# Minibinder design against an Akkermansia muciniphila GDSL-type esterase/lipase family protein

Target sequence: MAHGRYGTGSQDFSALLHLLAGTNNIGLWKGRQPAEQTVKGIREIAVRLLKRFPETRLILMEVTPYGPDPDSPLRRRQEEINRLLRRLELPRTTILSINGSLLKPDGTFREGMFKDHVHLTEKGYQAWADALLPLLNGEG

Starting binder, 89 residues: MKFLVLVPLLVEGPPPAPDDDEPASSEIARKLFRAFNIVNKKPAGEELTDEDYAERNRLFREAFGDNAEVFVTPDGFLIIEKTVDPDDQ

Folding the sequences together gives this model.
């Protein structure tokens, strides 16, 4: 009955869960640690995936905007994470951002993209799909 | 060719209720919205039911296709593994 709790049930993903066991809890959804610690955790996961799957290409997505105010501490932390992600030098890896589709040039939210301070609307997820699916389907 | 997508899930607070007024968005975007609402329950402090897990998995499979496997780690990552046929059929 716990089948599918961590995913769609592939045995490859069960091995992935085991591979990732014991990584630091980087607390991404808790949002309290320094950006450098978060990126170190993301890098550790990425390195383990690339080593385990040596013929696989990795798409590493940047974190979406956090908070409507571009000068808030929450937004600055999220943007610092992304700045550090863009500096990672990983083999076979593309860093992908959709944030240009979510933010106006001044850093505030584009209309219709967010339902609140962090959660995307269906339109926001359309931007997500438009960016990612062509890469996965070979249309990019 | 095989892709891995690593999505850091840096989201807090309760997910929004589904919107009955659908803006101009594709069925895929709707499915992703609904799947991520389920994903976001756990960071919001909610426990997922067996029905939540099944529905999330169904939605991701429908959005990404049968050649994709989706994994949500306890530590707040979404990992998508997708195999793309070189002939792109």
């Amino acid at each position: 009955m716990a089948h599918g709790r961590y995913g769609t049930g592939s045995q490859d993903f069960s091995a992935l869960l085991h591979l990732l066991a014991g990584t630091n809890n980087i607390g991404l959804w808790k949002g309290r640690q320094p950006a450098e610690q978060t990126v170190k955790g993301i890098r550790e996961i990425a390195v383990r995936l690339l080593k385990r799957f040596p013929e696989t290409r990795l798409i590493l997505m940047e974190v979406t905007p956090y908070g409507p105010d571009p000068d808030s501490p929450l937004r600055r932390r999220q943007e610092e994470i992304n700045r550090l992600l863009r500096r990672l030098e990983l083999p076979r890896t593309t860093i992908l951002s959709i944030n240009g589709s979510l933010l106006k040039p001044d850093g505030t939210f584009r209309e219709g993209m967010f339902k609140d301070h962090v959660h995307l609307t269906e339109k926001g997820y359309q931007a997500w799909a438009d960016a990612l699916l062509p890469l996965l389907n070979g249309e990019g | 060719m095989k892709f891995l997508v690593l999505v850091p899930l840096l989201v807090e607070g309760p997910p929004p209720a589904p919107d009955d007024d659908e803006p101009a968005s594709s069925e895929i975007a709707r499915k992703l919205f609904r799947a991520f609402n389920i994903v976001n329950k756990k960071p919001a402090g909610e426990e997922l039911t067996d029905e939540d897990y099944a529905e999330r998995n169904r939605l991701f499979r429908e959005a990404f296709g049968d050649n994709a496997e989706v994994f949500v780690t306890p530590d707040g990552f979404l990992i998508i593994e997708k195999t793309v046929d070189p002939d792109d059929q």

The site centres on the target strand from Arg57 to Met61, which pairs with the binder's first strand. Target helices flank it, one carrying Ile42, Ile45 and Leu49, another running from Glu122 to Asn137. Target loops around Thr8, Trp29 and Lys115 complete the surface.

All structures and binding effects here are computed, and none is measured. Each step changes the baseline, the best binder so far.

## Step 1: D19H and F64G

Loop residue Asp19 forms a salt bridge with target Lys115, and Phe64 in helix 2 rests against target Trp128 and Leu133. The pair is predicted to be very harmful. No reliable pose emerges. Glycine probably leaves a cavity and loosens the helix, though losing the charge may also matter.

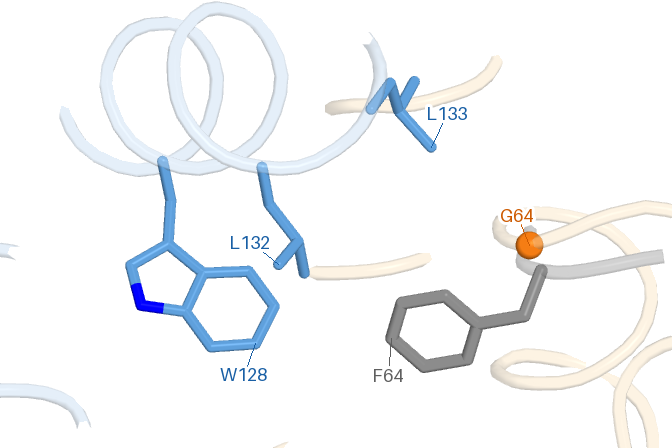
F64G beside target Trp128, Leu132 and Leu133, with the old side chain gray, the new orange and the target blue. Only one of the repeated predictions is pictured each time, with dashes for its possible hydrogen bonds; only those that persist from model to model count as bonds in the text.

## Step 2: E69Q and F77K

Glu69 in strand 2 hydrogen-bonds to target Thr8, while Phe77 in strand 3 covers target Ile26, Leu28, Ile42 and Ile45. Predicted binding is greatly reduced. The binder shifts, Gln69 disengages and Lys77 keeps only target Ile45. A charge likely suits this greasy patch poorly, but neither change is tested alone.

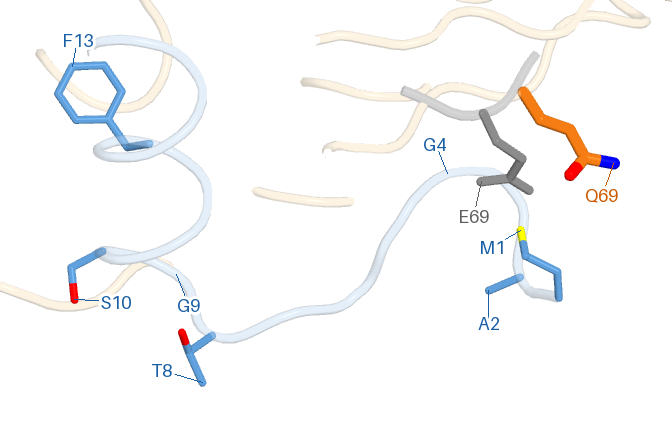
E69Q near target Thr8, Ser10 and Phe13.

## Step 3: Y53F and N57D

In helix 2, Tyr53 touches target Arg5, and Asn57 hydrogen-bonds to the target backbone at Gly4 and Gly7. Predicted binding is essentially unchanged, and the baseline stays. Phe53 keeps its contact while Asp57 only grazes the loop, suggesting that these hydrogen bonds add little.

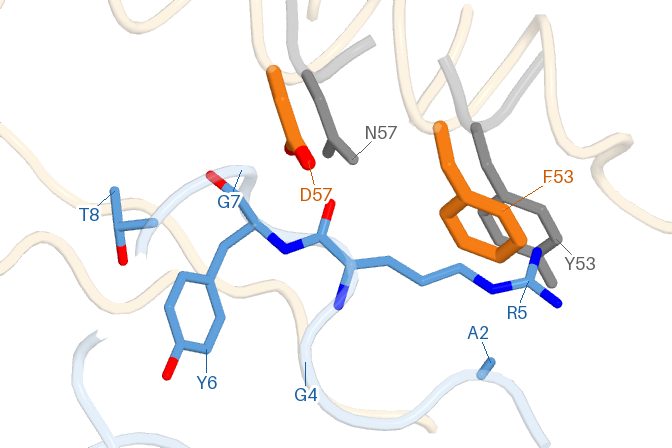
Y53F and N57D along target Gly4 to Thr8.

## Step 4: E22N

Loop residue Glu22 only brushes target Glu122. The variant ranks better and becomes the baseline. Asn22 makes equally little contact, so the gain may come from easing repulsion between negative charges.

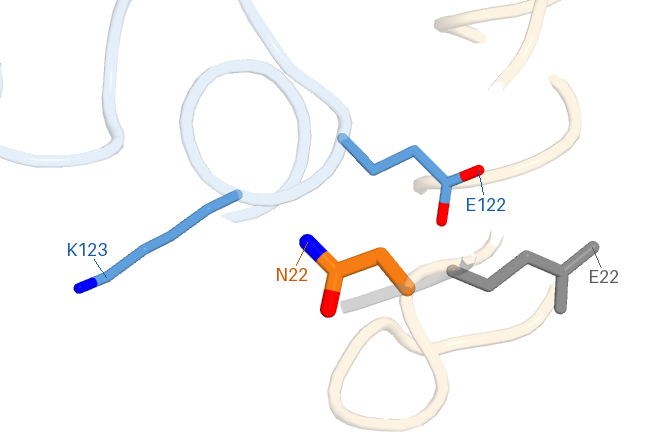
E22N near target Glu122 and Lys123.

## Step 5: F71S and P74S

Phe71 in strand 2 lies against target Phe13 and Leu16, and Pro74 in the following loop meets target Tyr6. Together the changes are predicted to impair binding. Ser71 touches target Leu17 instead, and Ser74 has no lasting contact. Small polar side chains probably cover this nonpolar surface poorly.

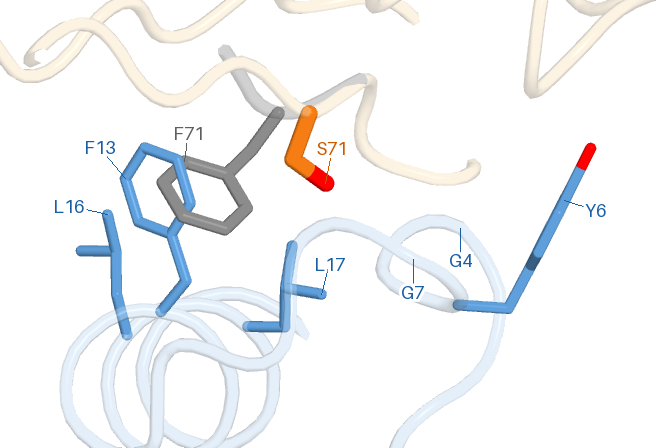
F71S beside target Phe13, Leu16 and Leu17.

## Step 6: F33R and F71R

Phe33 in helix 1 contacts target Lys115, Thr121, Glu122 and Tyr125, while the binder's Phe71 meets target Phe13 and Leu16. The pair is predicted to be harmless but is not kept. Arg33 forms a salt bridge with target Glu122, and Arg71 lies along target Tyr6 and Phe13. Arginine's long chain may replace some aromatic packing.

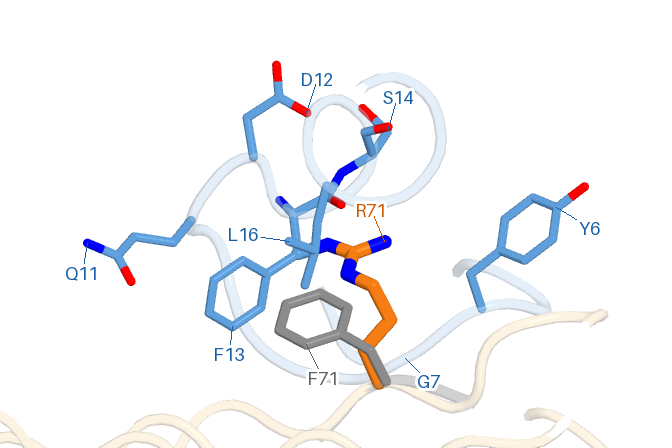
F71R beside target Tyr6, Phe13 and Leu16.

## Step 7: E69T and P74A

The binder's Glu69 hydrogen-bonds to target Thr8 and Gly9, and its Pro74 touches target Tyr6. This design is predicted to bind more weakly. Thr69 bonds to the backbone of target Gly7 instead, and Ala74 loses touch. Either shortened side chain could loosen the hold on this target loop.

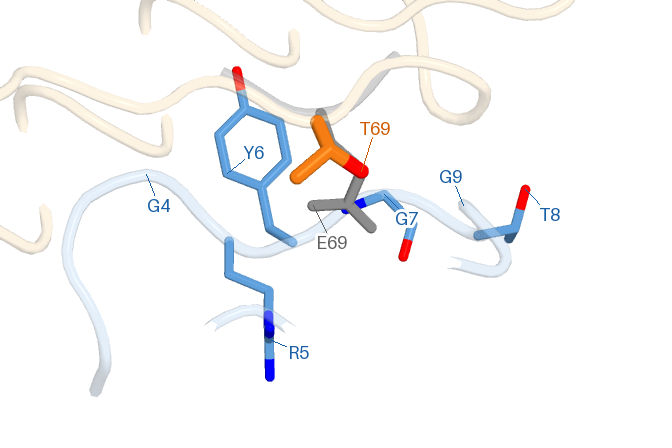
E69T near target Gly7, Thr8 and Gly9.

## Step 8: A29D and P74T

Ala29 in helix 1 sits against target Gln126, and the binder's Pro74 against target Tyr6. The variant ranks far worse. Its placement is uncertain. Aspartate may crowd the helix contact and repel nearby target Glu122, although the loss of proline could contribute.

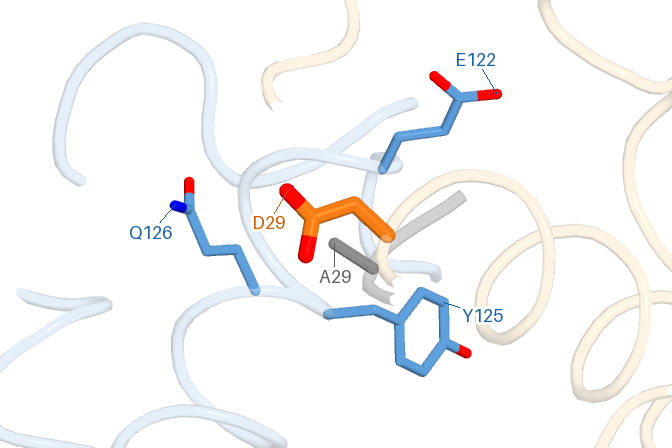
A29D beside target Glu122, Tyr125 and Gln126.

## Step 9: I79Q

Ile79 in strand 3 contacts target Leu16. This single change is predicted to impair binding severely. Gln79 finds no steady partner and the binder moves, suggesting that a nonpolar, strand-favoring residue here helps seat the sheet.

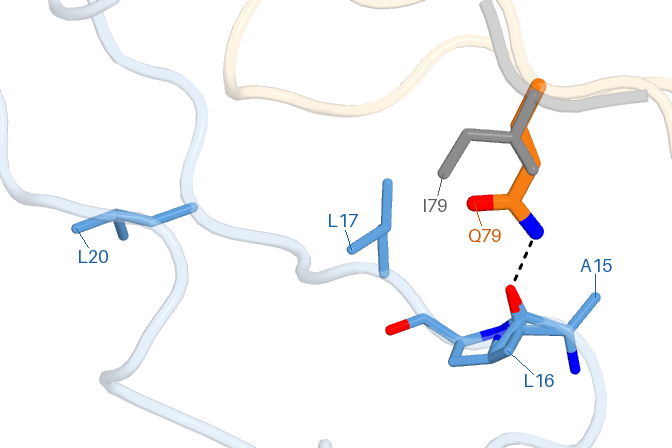
I79Q near target Leu16, Leu17 and Leu20.

## Step 10: F36Y

Phe36 in helix 1 leans on target Tyr125. Predicted binding is sharply reduced. Tyr36 keeps that contact and also reaches target Trp128, so the contacts do not explain the loss. Burying a hydroxyl without a partner is one possibility.

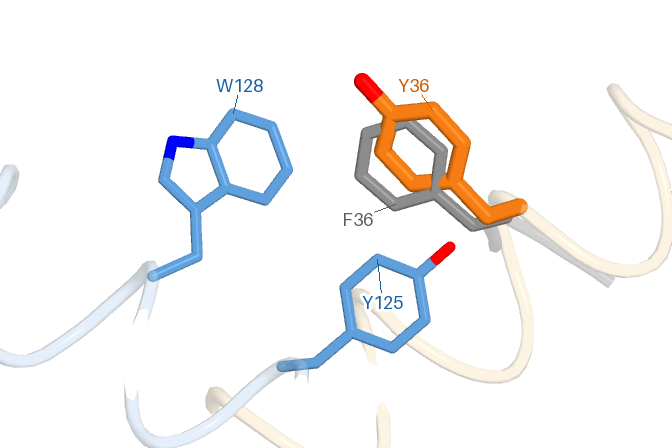
F36Y beside target Tyr125 and Trp128.

## Step 11: I28S

Ile28 in helix 1 packs against target Leu133. The change is predicted to be harmful. Ser28 hardly reaches that leucine, probably giving up useful hydrophobic burial.

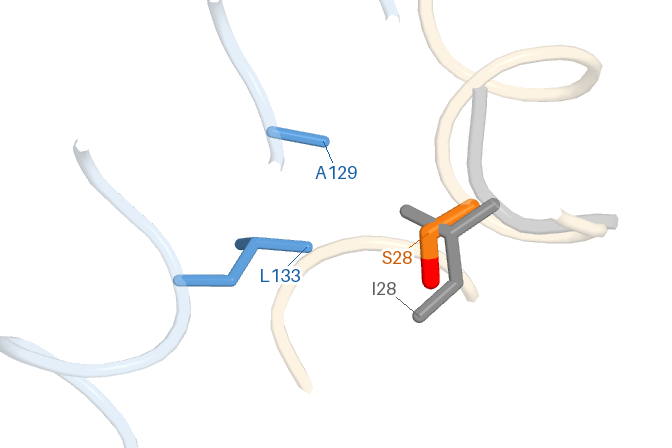
I28S near target Ala129 and Leu133.

## Step 12: L4Q and L32Y

Leu4 in strand 1 pairs with the target strand and nestles against target Leu49, Phe53 and Thr56. Leu32 in helix 1 meets target Tyr125 and Trp128. The design is predicted to bind much more weakly. It has no dependable pose, and either a buried polar glutamine or an oversized tyrosine could be responsible.

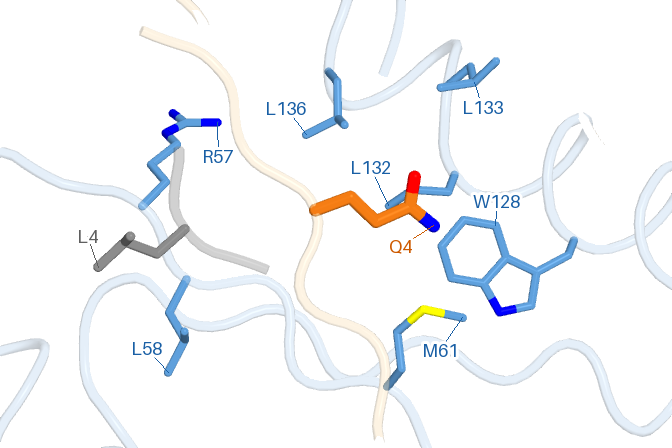
L4Q, with the variant laid onto the earlier pose, showing target Arg57, Leu58, Met61 and Trp128.

## Step 13: F33A and F71I

The binder's Phe33 touches target Lys115, Thr121, Glu122 and Tyr125, and its Phe71 touches target Phe13 and Leu16. Predicted binding is improved, and both changes join E22N in the baseline.

Ala33 retains target Glu122 and Tyr125, and Ile71 keeps its predecessor's partners. New backbone hydrogen bonds link binder Val11 to target Leu28 and binder Ala17 to target Asp116. The smaller residue at 33 may let the binder's long loop settle closer, while isoleucine suits a strand, but their contributions cannot be separated.

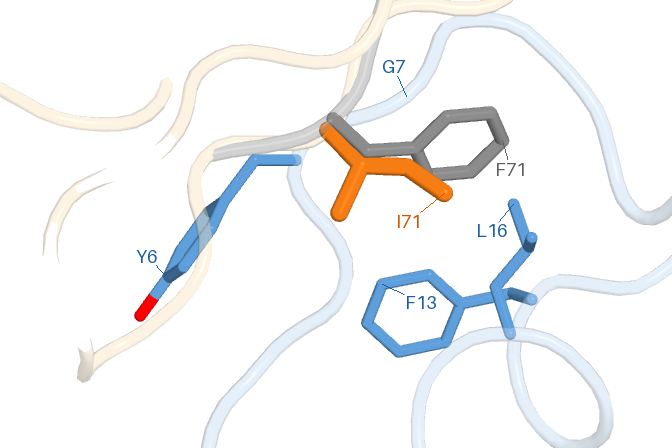
F71I beside target Tyr6, Phe13 and Leu16.

## Step 14: A17P

Ala17 in the long loop hydrogen-bonds through its backbone to target Lys115 and Asp116. Proline here is predicted to be very harmful. The pose shifts, Pro17 touches target His119 instead, and the bond from binder Val11 to target Leu28 disappears. Proline's rigid ring and missing amide hydrogen likely disrupt the loop's fit.

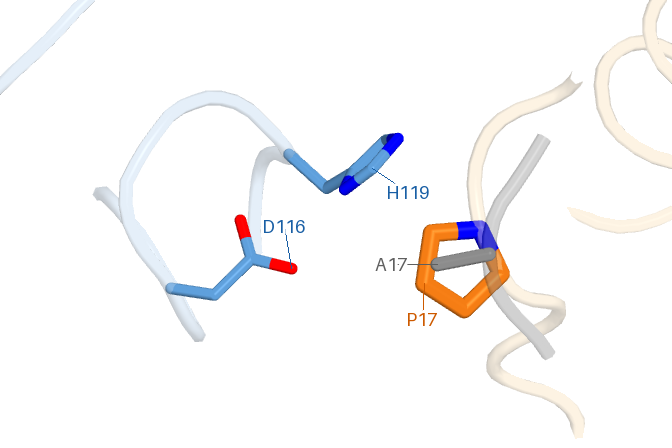
A17P near target Asp116 and His119, with the old binder laid onto the new pose.

## Step 15: L10P

Loop residue Leu10 contacts target Trp29, Tyr66 and Val118. The variant ranks about the same and is not carried forward. Pro10 keeps only the tryptophan, and binder Val11 again loses its bond to target Leu28. That bond alone therefore seems unlikely to explain step 14.

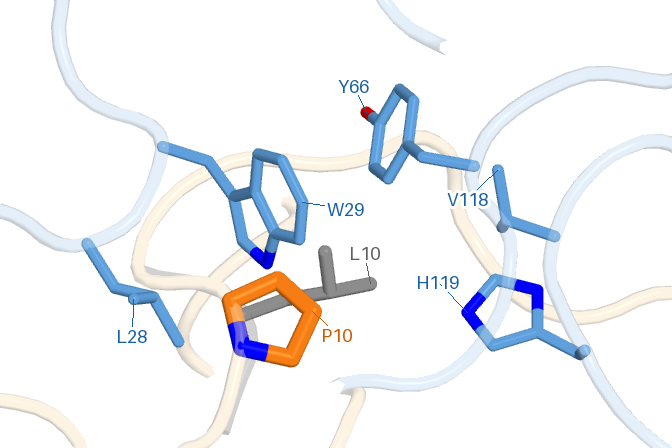
L10P among target Trp29, Tyr66 and Val118.

## Step 16: A17P and E81L

The binder's Ala17 bonds to target Lys115 and Asp116, whereas Glu81 in strand 3 has no persistent target contact. Predicted binding is strongly reduced. In the shifted pose, Pro17 holds the lysine but loses the aspartate, and Leu81 stays unengaged. Given step 14, proline probably suffices to explain this.

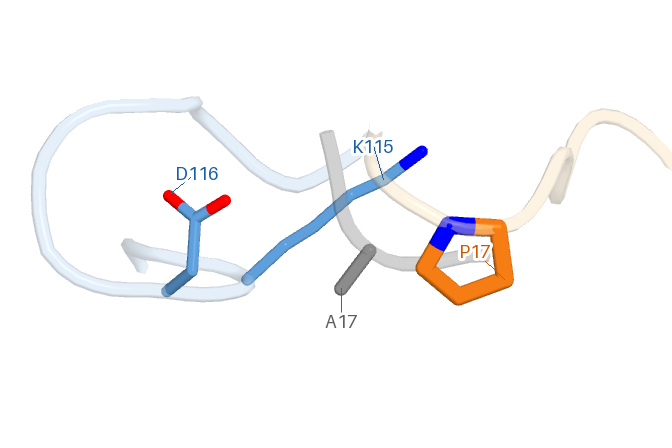
A17P beside target Lys115 and Asp116.

## Step 17: P14R and A17P

In the long loop, Pro14 rests on target Val118 and His119, and binder Ala17 on target Lys115 and Asp116. The combination ranks far worse. No trustworthy complex is obtained. Since A17P is predicted to be very harmful alone, this says little about arginine at 14.

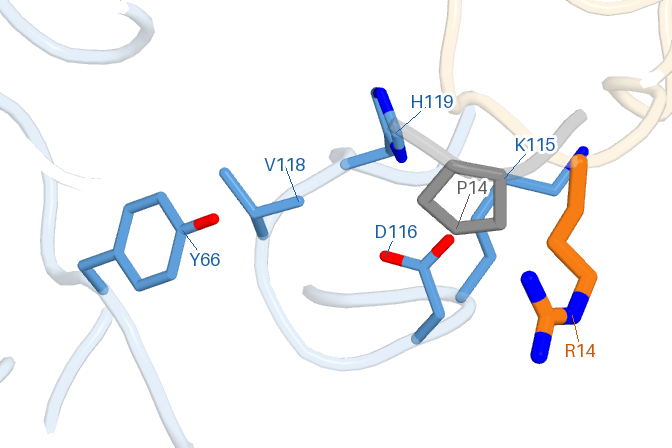
P14R near target Tyr66, Val118 and His119.

## Step 18: E12Q

Loop residue Glu12 only skims target Leu28, Trp29, Arg32 and Tyr66. The variant is predicted to bind far more weakly. It cannot be placed with confidence, which such light contacts do not explain. Glu12 forms a salt bridge with target Arg32 in the starting design, so its charge may still matter.

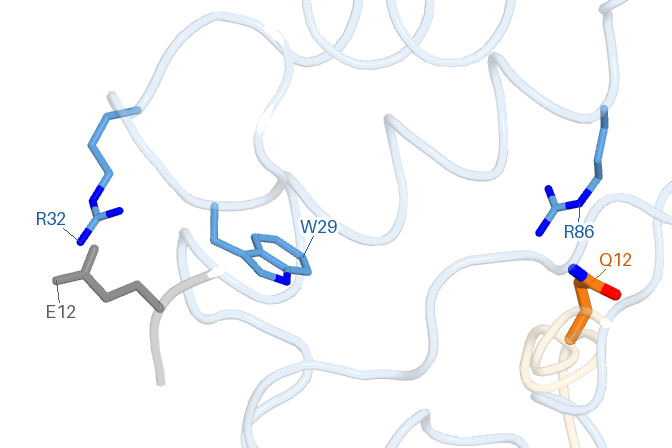
E12Q, with the variant laid onto the earlier pose, showing target Trp29, Arg32 and Arg86.

## What this target wants from a binder

The best design overall carries E22N, F33A and F71I. It ranks better than the start, and its interface is predicted with confidence.

Final sequence: MKFLVLVPLLVEGPPPAPDDDNPASSEIARKLARAFNIVNKKPAGEELTDEDYAERNRLFREAFGDNAEVIVTPDGFLIIEKTVDPDDQ

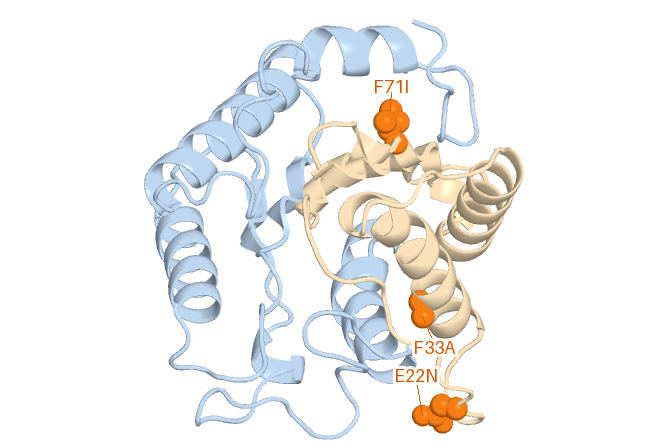
The final complex, with the target pale blue, the binder pale orange and side chains that differ from the start as orange spheres.

The predictions favor a binder strand paired with target Arg57 to Met61 and surrounded by nonpolar side chains. Single changes support isoleucine at binder positions 28 and 79, and phenylalanine over tyrosine at 36. The binder's Leu4, Ala29, Leu32, Phe64, Pro74 and Phe77 also look worth keeping, though that evidence comes from paired changes.

In the binder's long loop, the predictions favor glutamate at 12, alanine with its backbone free to bond at 17, and neutral asparagine at 22. A small residue at 33 together with a branched nonpolar one at 71 is predicted to be helpful, while positions 10, 53 and 57 show some tolerance. The predictions argue against proline at 17, polar replacements at the hydrophobic anchors and, more tentatively, acidic side chains near target Glu122.